User: What is the target, and where does the binder sit? These are the starting sequences.

Target: MSAELLIAERFALDDLSFVEMVVWQLEAPVAGCEHALKYRLAYVIEGRCVVRYDNEAGKGDHRHIGGREMQYTFRSLDALQIDFWSDVSEREARK

Starting nanobody: DVQLVESGGGLVQPGGSLRLSCAASESDKHQILDAWYRQGPGEQRELVAVIFSNGSPAYADSVKGRFTISRDNAKNMVYLLMSNLRPEDTAVYYCNREGGRPWGQGTQVTVSS

Predicted complex (target, then binder):
Amino acid sequence: MSAELLIAERFALDDLSFVEMVVWQLEAPVAGCEHALKYRLAYVIEGRCVVRYDNEAGKGDHRHIGGREMQYTFRSLDALQIDFWSDVSEREARK
Amino acid sequence: DVQLVESGGGLVQPGGSLRLSCAASESDKHQILDAWYRQGPGEQRELVAVIFSNGSPAYADSVKGRFTISRDNAKNMVYLLMSNLRPEDTAVYYCNREGGRPWGQGTQVTVSS
Repeated sequence: MSAELLIAERFALDDLSFVEMVVWQLEAPVAGCEHALKYRLAYVIEGRCVVRYDNEAGKGDHRHIGGREMQYTFRSLDALQIDFWSDVSEREARK
Repeated sequence: DVQLVESGGGLVQPGGSLRLSCAASESDKHQILDAWYRQGPGEQRELVAVIFSNGSPAYADSVKGRFTISRDNAKNMVYLLMSNLRPEDTAVYYCNREGGRPWGQGTQVTVSS
């Protein structure tokens, strides 16, 4: 089964924090989802993942803020990116 | 310190267009993204568009297909071209970067018949 890499970016915000964004287009729906975009978006501070959006664990689309896991309603790749960066921006403002 | 100043707002009729500008006081070669936010009356400030350092943009559902974000690195400028404006686009528009900078005064966009 083939997959196409759509996004693979890593951005250093400063010496202690970074963002990683990986998105794949699959030929079939992701396990637990109604769509075929497999993704992992992570905001990491000092080795600790503070914000994470992913659907790789077979549990559908999920959002992690700190230690809390919540379901995420996927709408589009654009919406995913906006939602993720909204959370990152909010957490950056609280540093 | 880099300061960001918004301009280009105004009063337009529904269906009209405006181009907003964001001027940075100096270059920042390590920027990750530039962003436009807006805040309507009684609303929380919301992210509407981003453009990443690699030039790739992303848009909120409410503006996708109508707004275009762009950047001119040589002039330290970021733009938001707004087309087919609707009354619900009425807001103060702000530019920012990774979200850690002080907010500017913003620029008012009012869409009214």

Model: The target is a bacterial AraC family transcriptional regulator, possibly just one domain of it. The site combines a helical stretch, including D78, Q81, I82, W85, S89 and A93, with strand residues such as E9, F11 and M21. Every structure and outcome here is a computed view of the interface, with no laboratory measurement behind it.

User: How does the starting nanobody meet that surface?

Model: Numbering runs sequentially along each chain, without an antibody scheme. The binder's I32, L33, L47, V50, F52 and A58 cover a largely hydrophobic patch around target F11, M21, I82 and W85. Binder Y37, N54 and the Y59 backbone hydrogen-bond to target S89, E9 and D78, respectively. Framework D61 and K64 form salt bridges with target R75 and D78. This design is the first baseline, the best so far, on which each mutant is built and against which it is compared.

User: What does N to Y at position 54, in CDR2, do?

Model: Predicted binding stays about the same. Binder N54 hydrogen-bonds to target E9, whereas tyrosine lies against E9 and F11 and bonds to Q81. Binder V50 loses contact with target I82, so gains and losses may cancel.

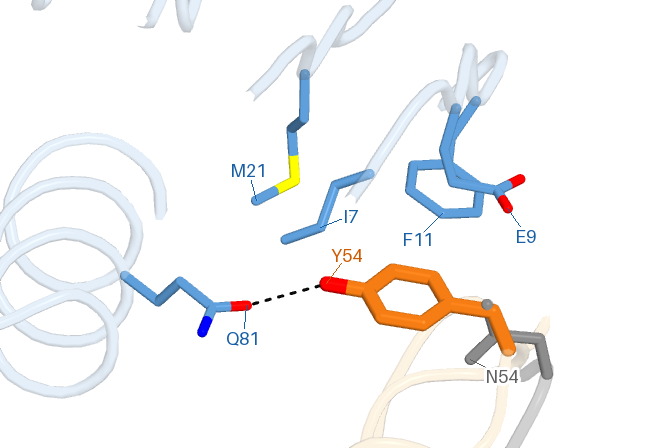
N to Y at position 54 near target E9, F11 and Q81, with the old side chain gray, the new one orange and target residues blue. Dashes in these pictures mark polar contacts in a single prediction; the text counts only contacts that most of the models share.

User: And S to P at position 53 with A to V at position 58?

Model: This CDR2 pair is predicted to impair binding severely. Proline sits more snugly on target F11 than serine, and valine keeps alanine's contacts with D78, Q81 and I82. However, the binder's Y59 backbone loses its bond to target D78. Branched valine may displace that backbone, though neither mutation is isolated.

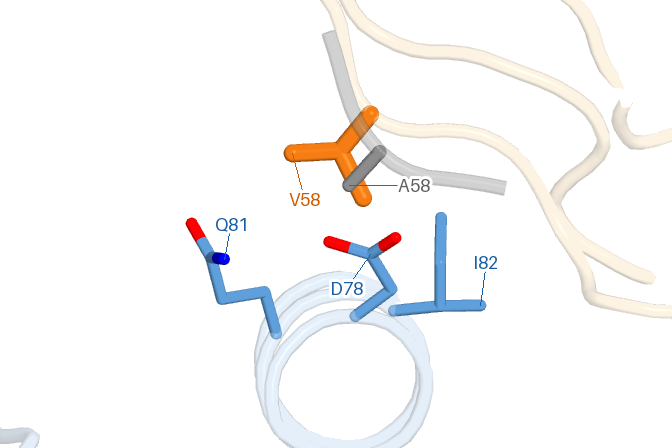
A to V at position 58 beside target D78, Q81 and I82.

User: What about N to G at position 54?

Model: Binding is predicted to change little. Glycine gives up the hydrogen bond to target E9, and binder F52 slips off target W85. Since tyrosine is also tolerated here, the E9 bond seems dispensable.

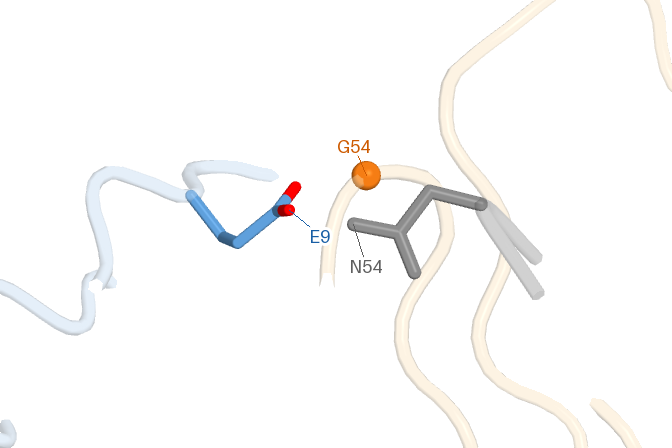
N to G at position 54 beside target E9.

User: How does V to Y at position 50 with E to N at position 98 fare?

Model: The mutant is predicted to impair binding greatly, and no reliable binding arrangement emerges. In the baseline, binder V50 rests on target I82, while E98 in CDR3 only grazes target L13 and E92. Tyrosine may be too bulky for valine's space, but either mutation could contribute.

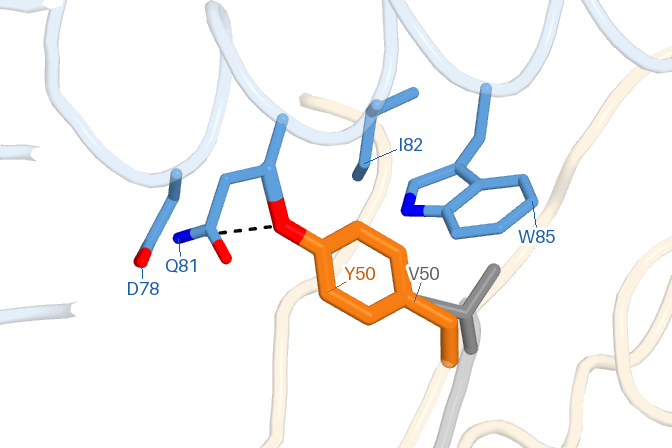
V to Y at position 50 near target D78, Q81, I82 and W85.

User: What happens with I to Y at position 32, in CDR1?

Model: Predicted binding holds roughly level. Tyrosine keeps isoleucine's contacts with target F11 and L13, adds A12, and hydrogen-bonds to the backbone of A12 and L13. The contacts don't explain why this brings no gain.

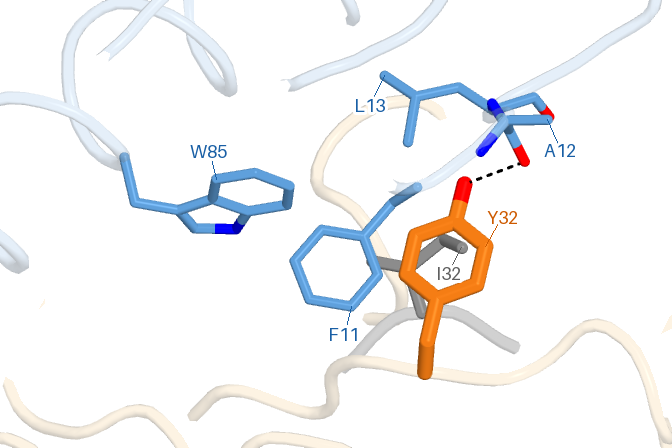
I to Y at position 32 near target F11, A12 and L13.

User: And E to I at position 98?

Model: It is predicted to improve binding. Where glutamate merely brushes target L13 and E92, isoleucine settles against W85, V88 and S89. Binder R101 also gains contact with target A93 and a hydrogen bond to its backbone. A hydrophobic side chain probably suits this part of the helix better than an acid near the acidic E92. This mutant becomes the baseline.

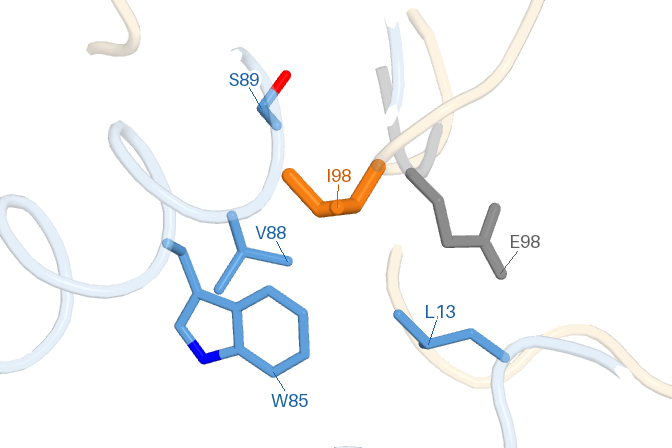
E to I at position 98 near target W85, V88 and S89.

User: What of L to Q at position 33 with A to N at position 58?

Model: Together they are predicted to impair binding sharply, leaving the nanobody's placement uncertain. Baseline L33 leans on target W85, and A58 on D78, Q81 and I82. Burying polar amides near these hydrophobic surfaces could be costly, although their separate effects are unknown.

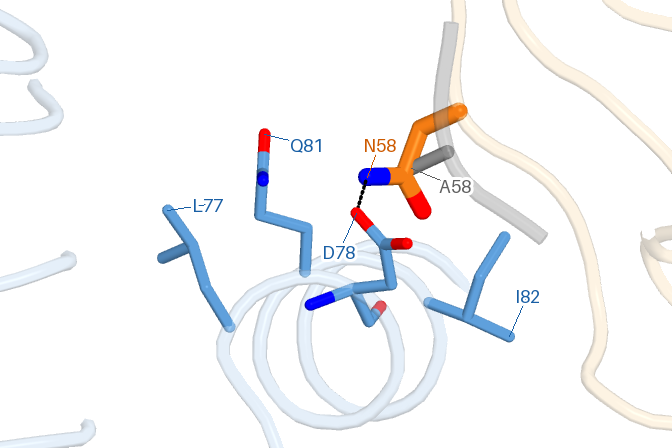
A to N at position 58 near target D78, Q81 and I82.

User: How about P to Y at position 57 with Y to D at position 59?

Model: These are predicted to impair binding. Binder P57 has no consistent partner, and tyrosine there only skims target D78. At position 59, the backbone bond to D78 gives way to an aspartate close to that same acid, so charge repulsion is a plausible contributor.

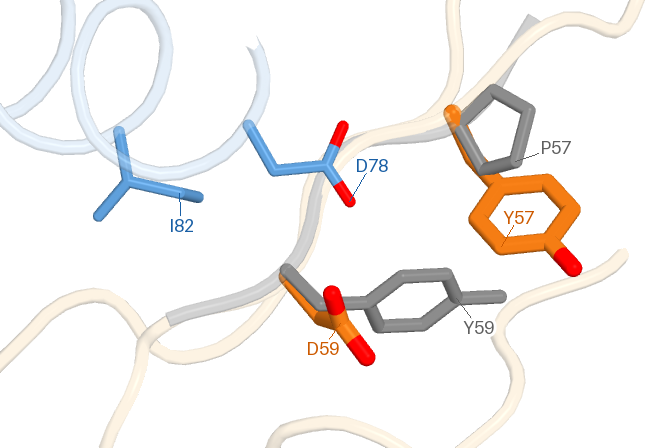
Y to D at position 59 and P to Y at position 57 near target D78 and I82.

User: What does N to K at position 54 with R to D at position 101 do?

Model: The pair is predicted to impair binding heavily, and the nanobody docks differently. Binder R101 bonds to the backbone of target E92 and A93, but aspartate finds no lasting contact. Position 54, which only brushes target E9 in this baseline, now bonds through lysine to the distant A93 backbone. Losing arginine's hold on the helix end may encourage the shift.

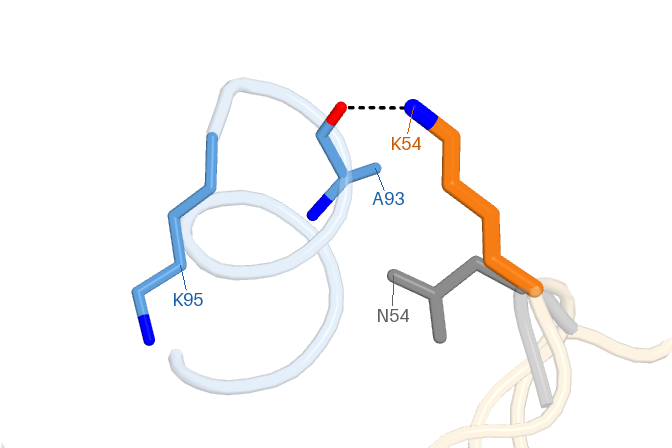
N to K at position 54 near target A93 and K95, with the old binder laid onto the new pose.

User: And D to N at position 28?

Model: Predicted binding is essentially unchanged. Neither side chain at this CDR1 position engages the target consistently, which probably explains why removing the charge matters so little.

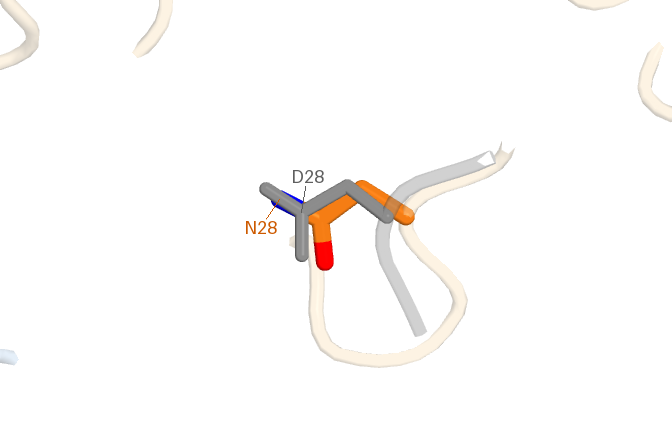
D to N at position 28, with no target residue close enough to draw.

User: What about L to W at position 33 with Y to I at position 59?

Model: This mutant is predicted to impair binding substantially. Tryptophan keeps leucine's contact with target W85 and adds F11 and L13, while isoleucine retains the backbone bond to D78. Yet binder V50 leaves target I82, I98 leaves S89, and R101 loses its bond to A93. The large ring may wedge the surfaces apart, though isoleucine could also be responsible.

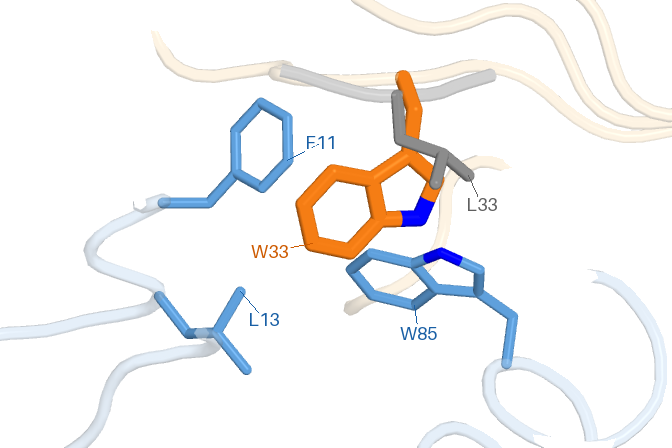
L to W at position 33 near target F11, L13 and W85.

User: How does I to L at position 98 compare?

Model: It leaves predicted binding about where it is. Leucine keeps target W85 but drops V88 and S89. Binder F52 also loses target F11 and M21, and R101 its bond to A93. Hydrophobic contact with W85 may be what counts at position 98, though the contacts don't explain why the other losses cost so little.

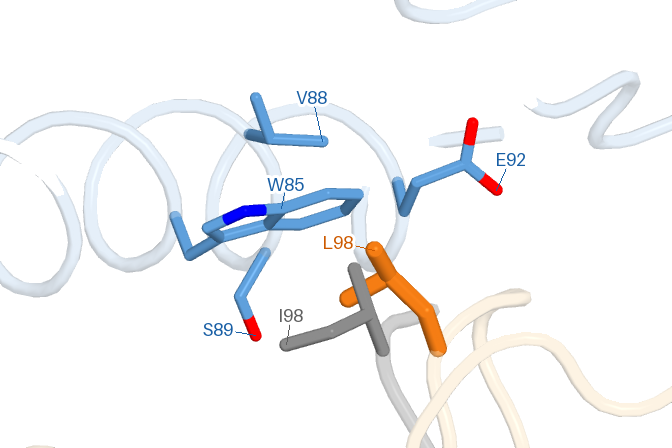
I to L at position 98 near target W85, V88 and S89.

User: And S to H at position 53 with R to P at position 101?

Model: That combination is predicted to impair binding markedly. Histidine stays peripheral like serine, just reaching target E9 and F11. Proline loses arginine's hold on target E92 and A93 and cannot donate hydrogen bonds, making it the likelier cause, though that is an inference.

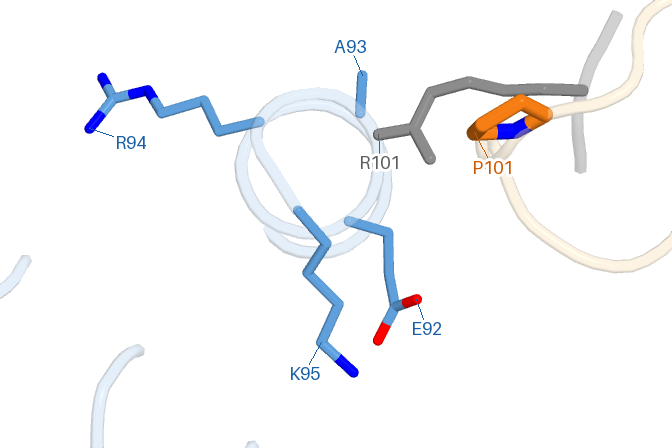
R to P at position 101 near target E92, A93, R94 and K95.

User: What happens with V to W at position 50 and A to F at position 58?

Model: They are predicted to impair binding drastically, with no dependable docking position. The binder's small V50 and A58 both fit against target I82, and large aromatic rings probably overfill that space.

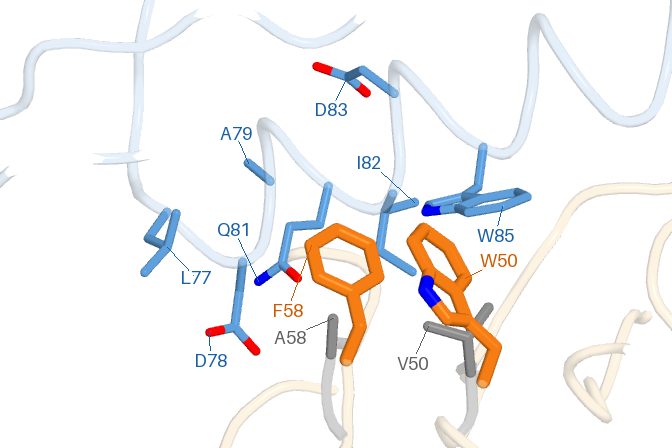
A to F at position 58 and V to W at position 50 near target D78, Q81, I82 and W85, with the mutant laid onto the earlier design's pose.

User: What about N to K at position 54 with I to L at position 98?

Model: The two are predicted to impair binding. Lysine, like asparagine, hardly reaches target E9. Leucine touches target L13 and W85 but gives up V88 and S89, while binder A58 loses target I82 and R101 loses A93. Leucine alone is neutral, which points to lysine or the combination.

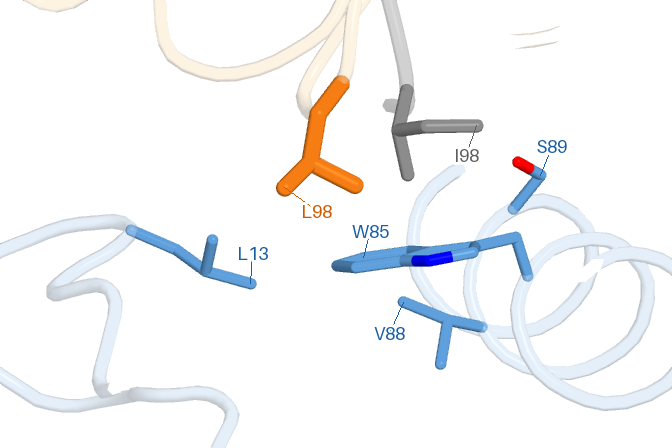
I to L at position 98 near target L13, W85, V88 and S89.

User: And Y to G at position 59 with R to Y at position 101?

Model: This mutant is predicted to impair binding severely, and it binds in another orientation. Position 59 trades its backbone bond to target D78 for faint contact with R10, F11 and A12. Tyrosine at 101 keeps none of arginine's hold on target E92 and A93. Losing anchors at both ends of the helix may free the nanobody to move.

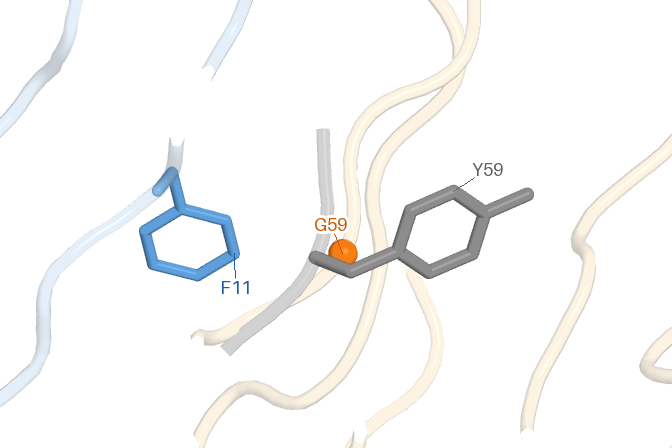
Y to G at position 59 near target F11, with the old binder laid onto the new pose.

User: What does F to Y at position 52 with S to P at position 53 do?

Model: The pair is predicted to improve binding. Tyrosine keeps phenylalanine's contacts with target F11, M21 and W85 and adds hydrogen bonds to Q81 and W85. Proline rests on F11, which serine only grazes. Binder L33 gains target F11 as I32 loses it, and A58 leaves I82. The hydroxyl plausibly satisfies polar groups beside the hydrophobic patch while proline steadies the loop, but the credit is shared. Both mutations join I98 in the baseline.

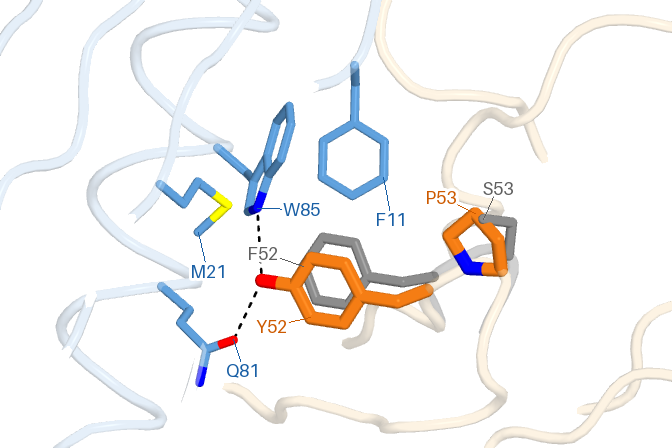
F to Y at position 52 and S to P at position 53 near target F11, M21, Q81 and W85.

User: And Y to H at position 52 with I to D at position 98?

Model: These mutations are predicted to impair binding. Histidine keeps target F11 and the bond to W85 but loses M21 and Q81. Aspartate abandons isoleucine's contact with W85 and lies loosely by target L13 and E92, much as glutamate does. Binder L33 also loses target F11. Both the smaller ring and the returning acid may contribute.

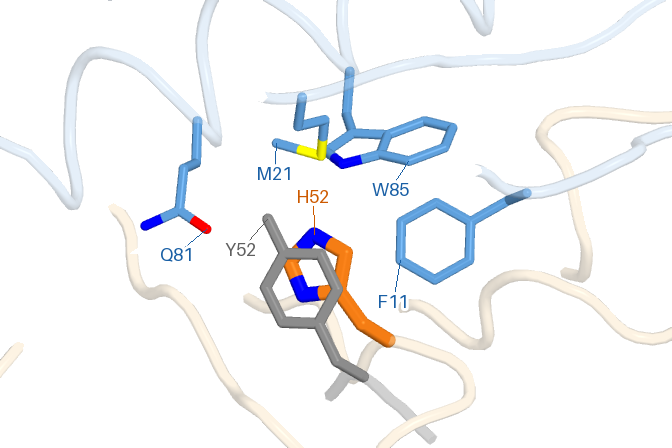
Y to H at position 52 near target F11, M21, Q81 and W85.

User: Which design comes out best overall?

Model: The one carrying E to I at position 98, F to Y at position 52 and S to P at position 53. It is predicted to bind far better than the start, and its interface is modelled with confidence.

Final nanobody: DVQLVESGGGLVQPGGSLRLSCAASESDKHQILDAWYRQGPGEQRELVAVIYPNGSPAYADSVKGRFTISRDNAKNMVYLLMSNLRPEDTAVYYCNRIGGRPWGQGTQVTVSS

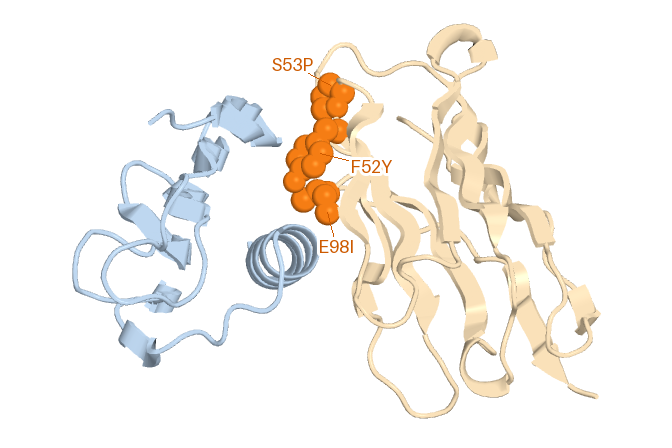
The whole final complex, with the target pale blue, the binder pale orange and side chains that differ from the start as orange spheres.

User: So what does this target want from a binder?

Model: The predictions favor hydrophobic cover for target F11, I82 and W85, supplied by binder L33, L47, V50, P53 and isoleucine or leucine at 98. At position 52 they favor, alongside P53, a tyrosine whose ring covers target F11 and M21 and whose hydroxyl can reach Q81 and W85. Polar anchors line the helix: binder D61 to target R75, K64 and the Y59 backbone to D78, Y37 to S89, and R101 to the backbone at the far end.

The predictions disfavor an acid at binder position 98. With less certainty, since the evidence comes from paired mutations, they also disfavor larger side chains at 50 and 58, glutamine or tryptophan at 33, lysine at 54, and replacing Y59 or R101. Positions 28 and 32 tolerate the changes tried, as 54 does glycine and tyrosine. Extra contacts alone do not ensure better predicted binding, so the favored design fills the hydrophobic patch while keeping its anchors in place.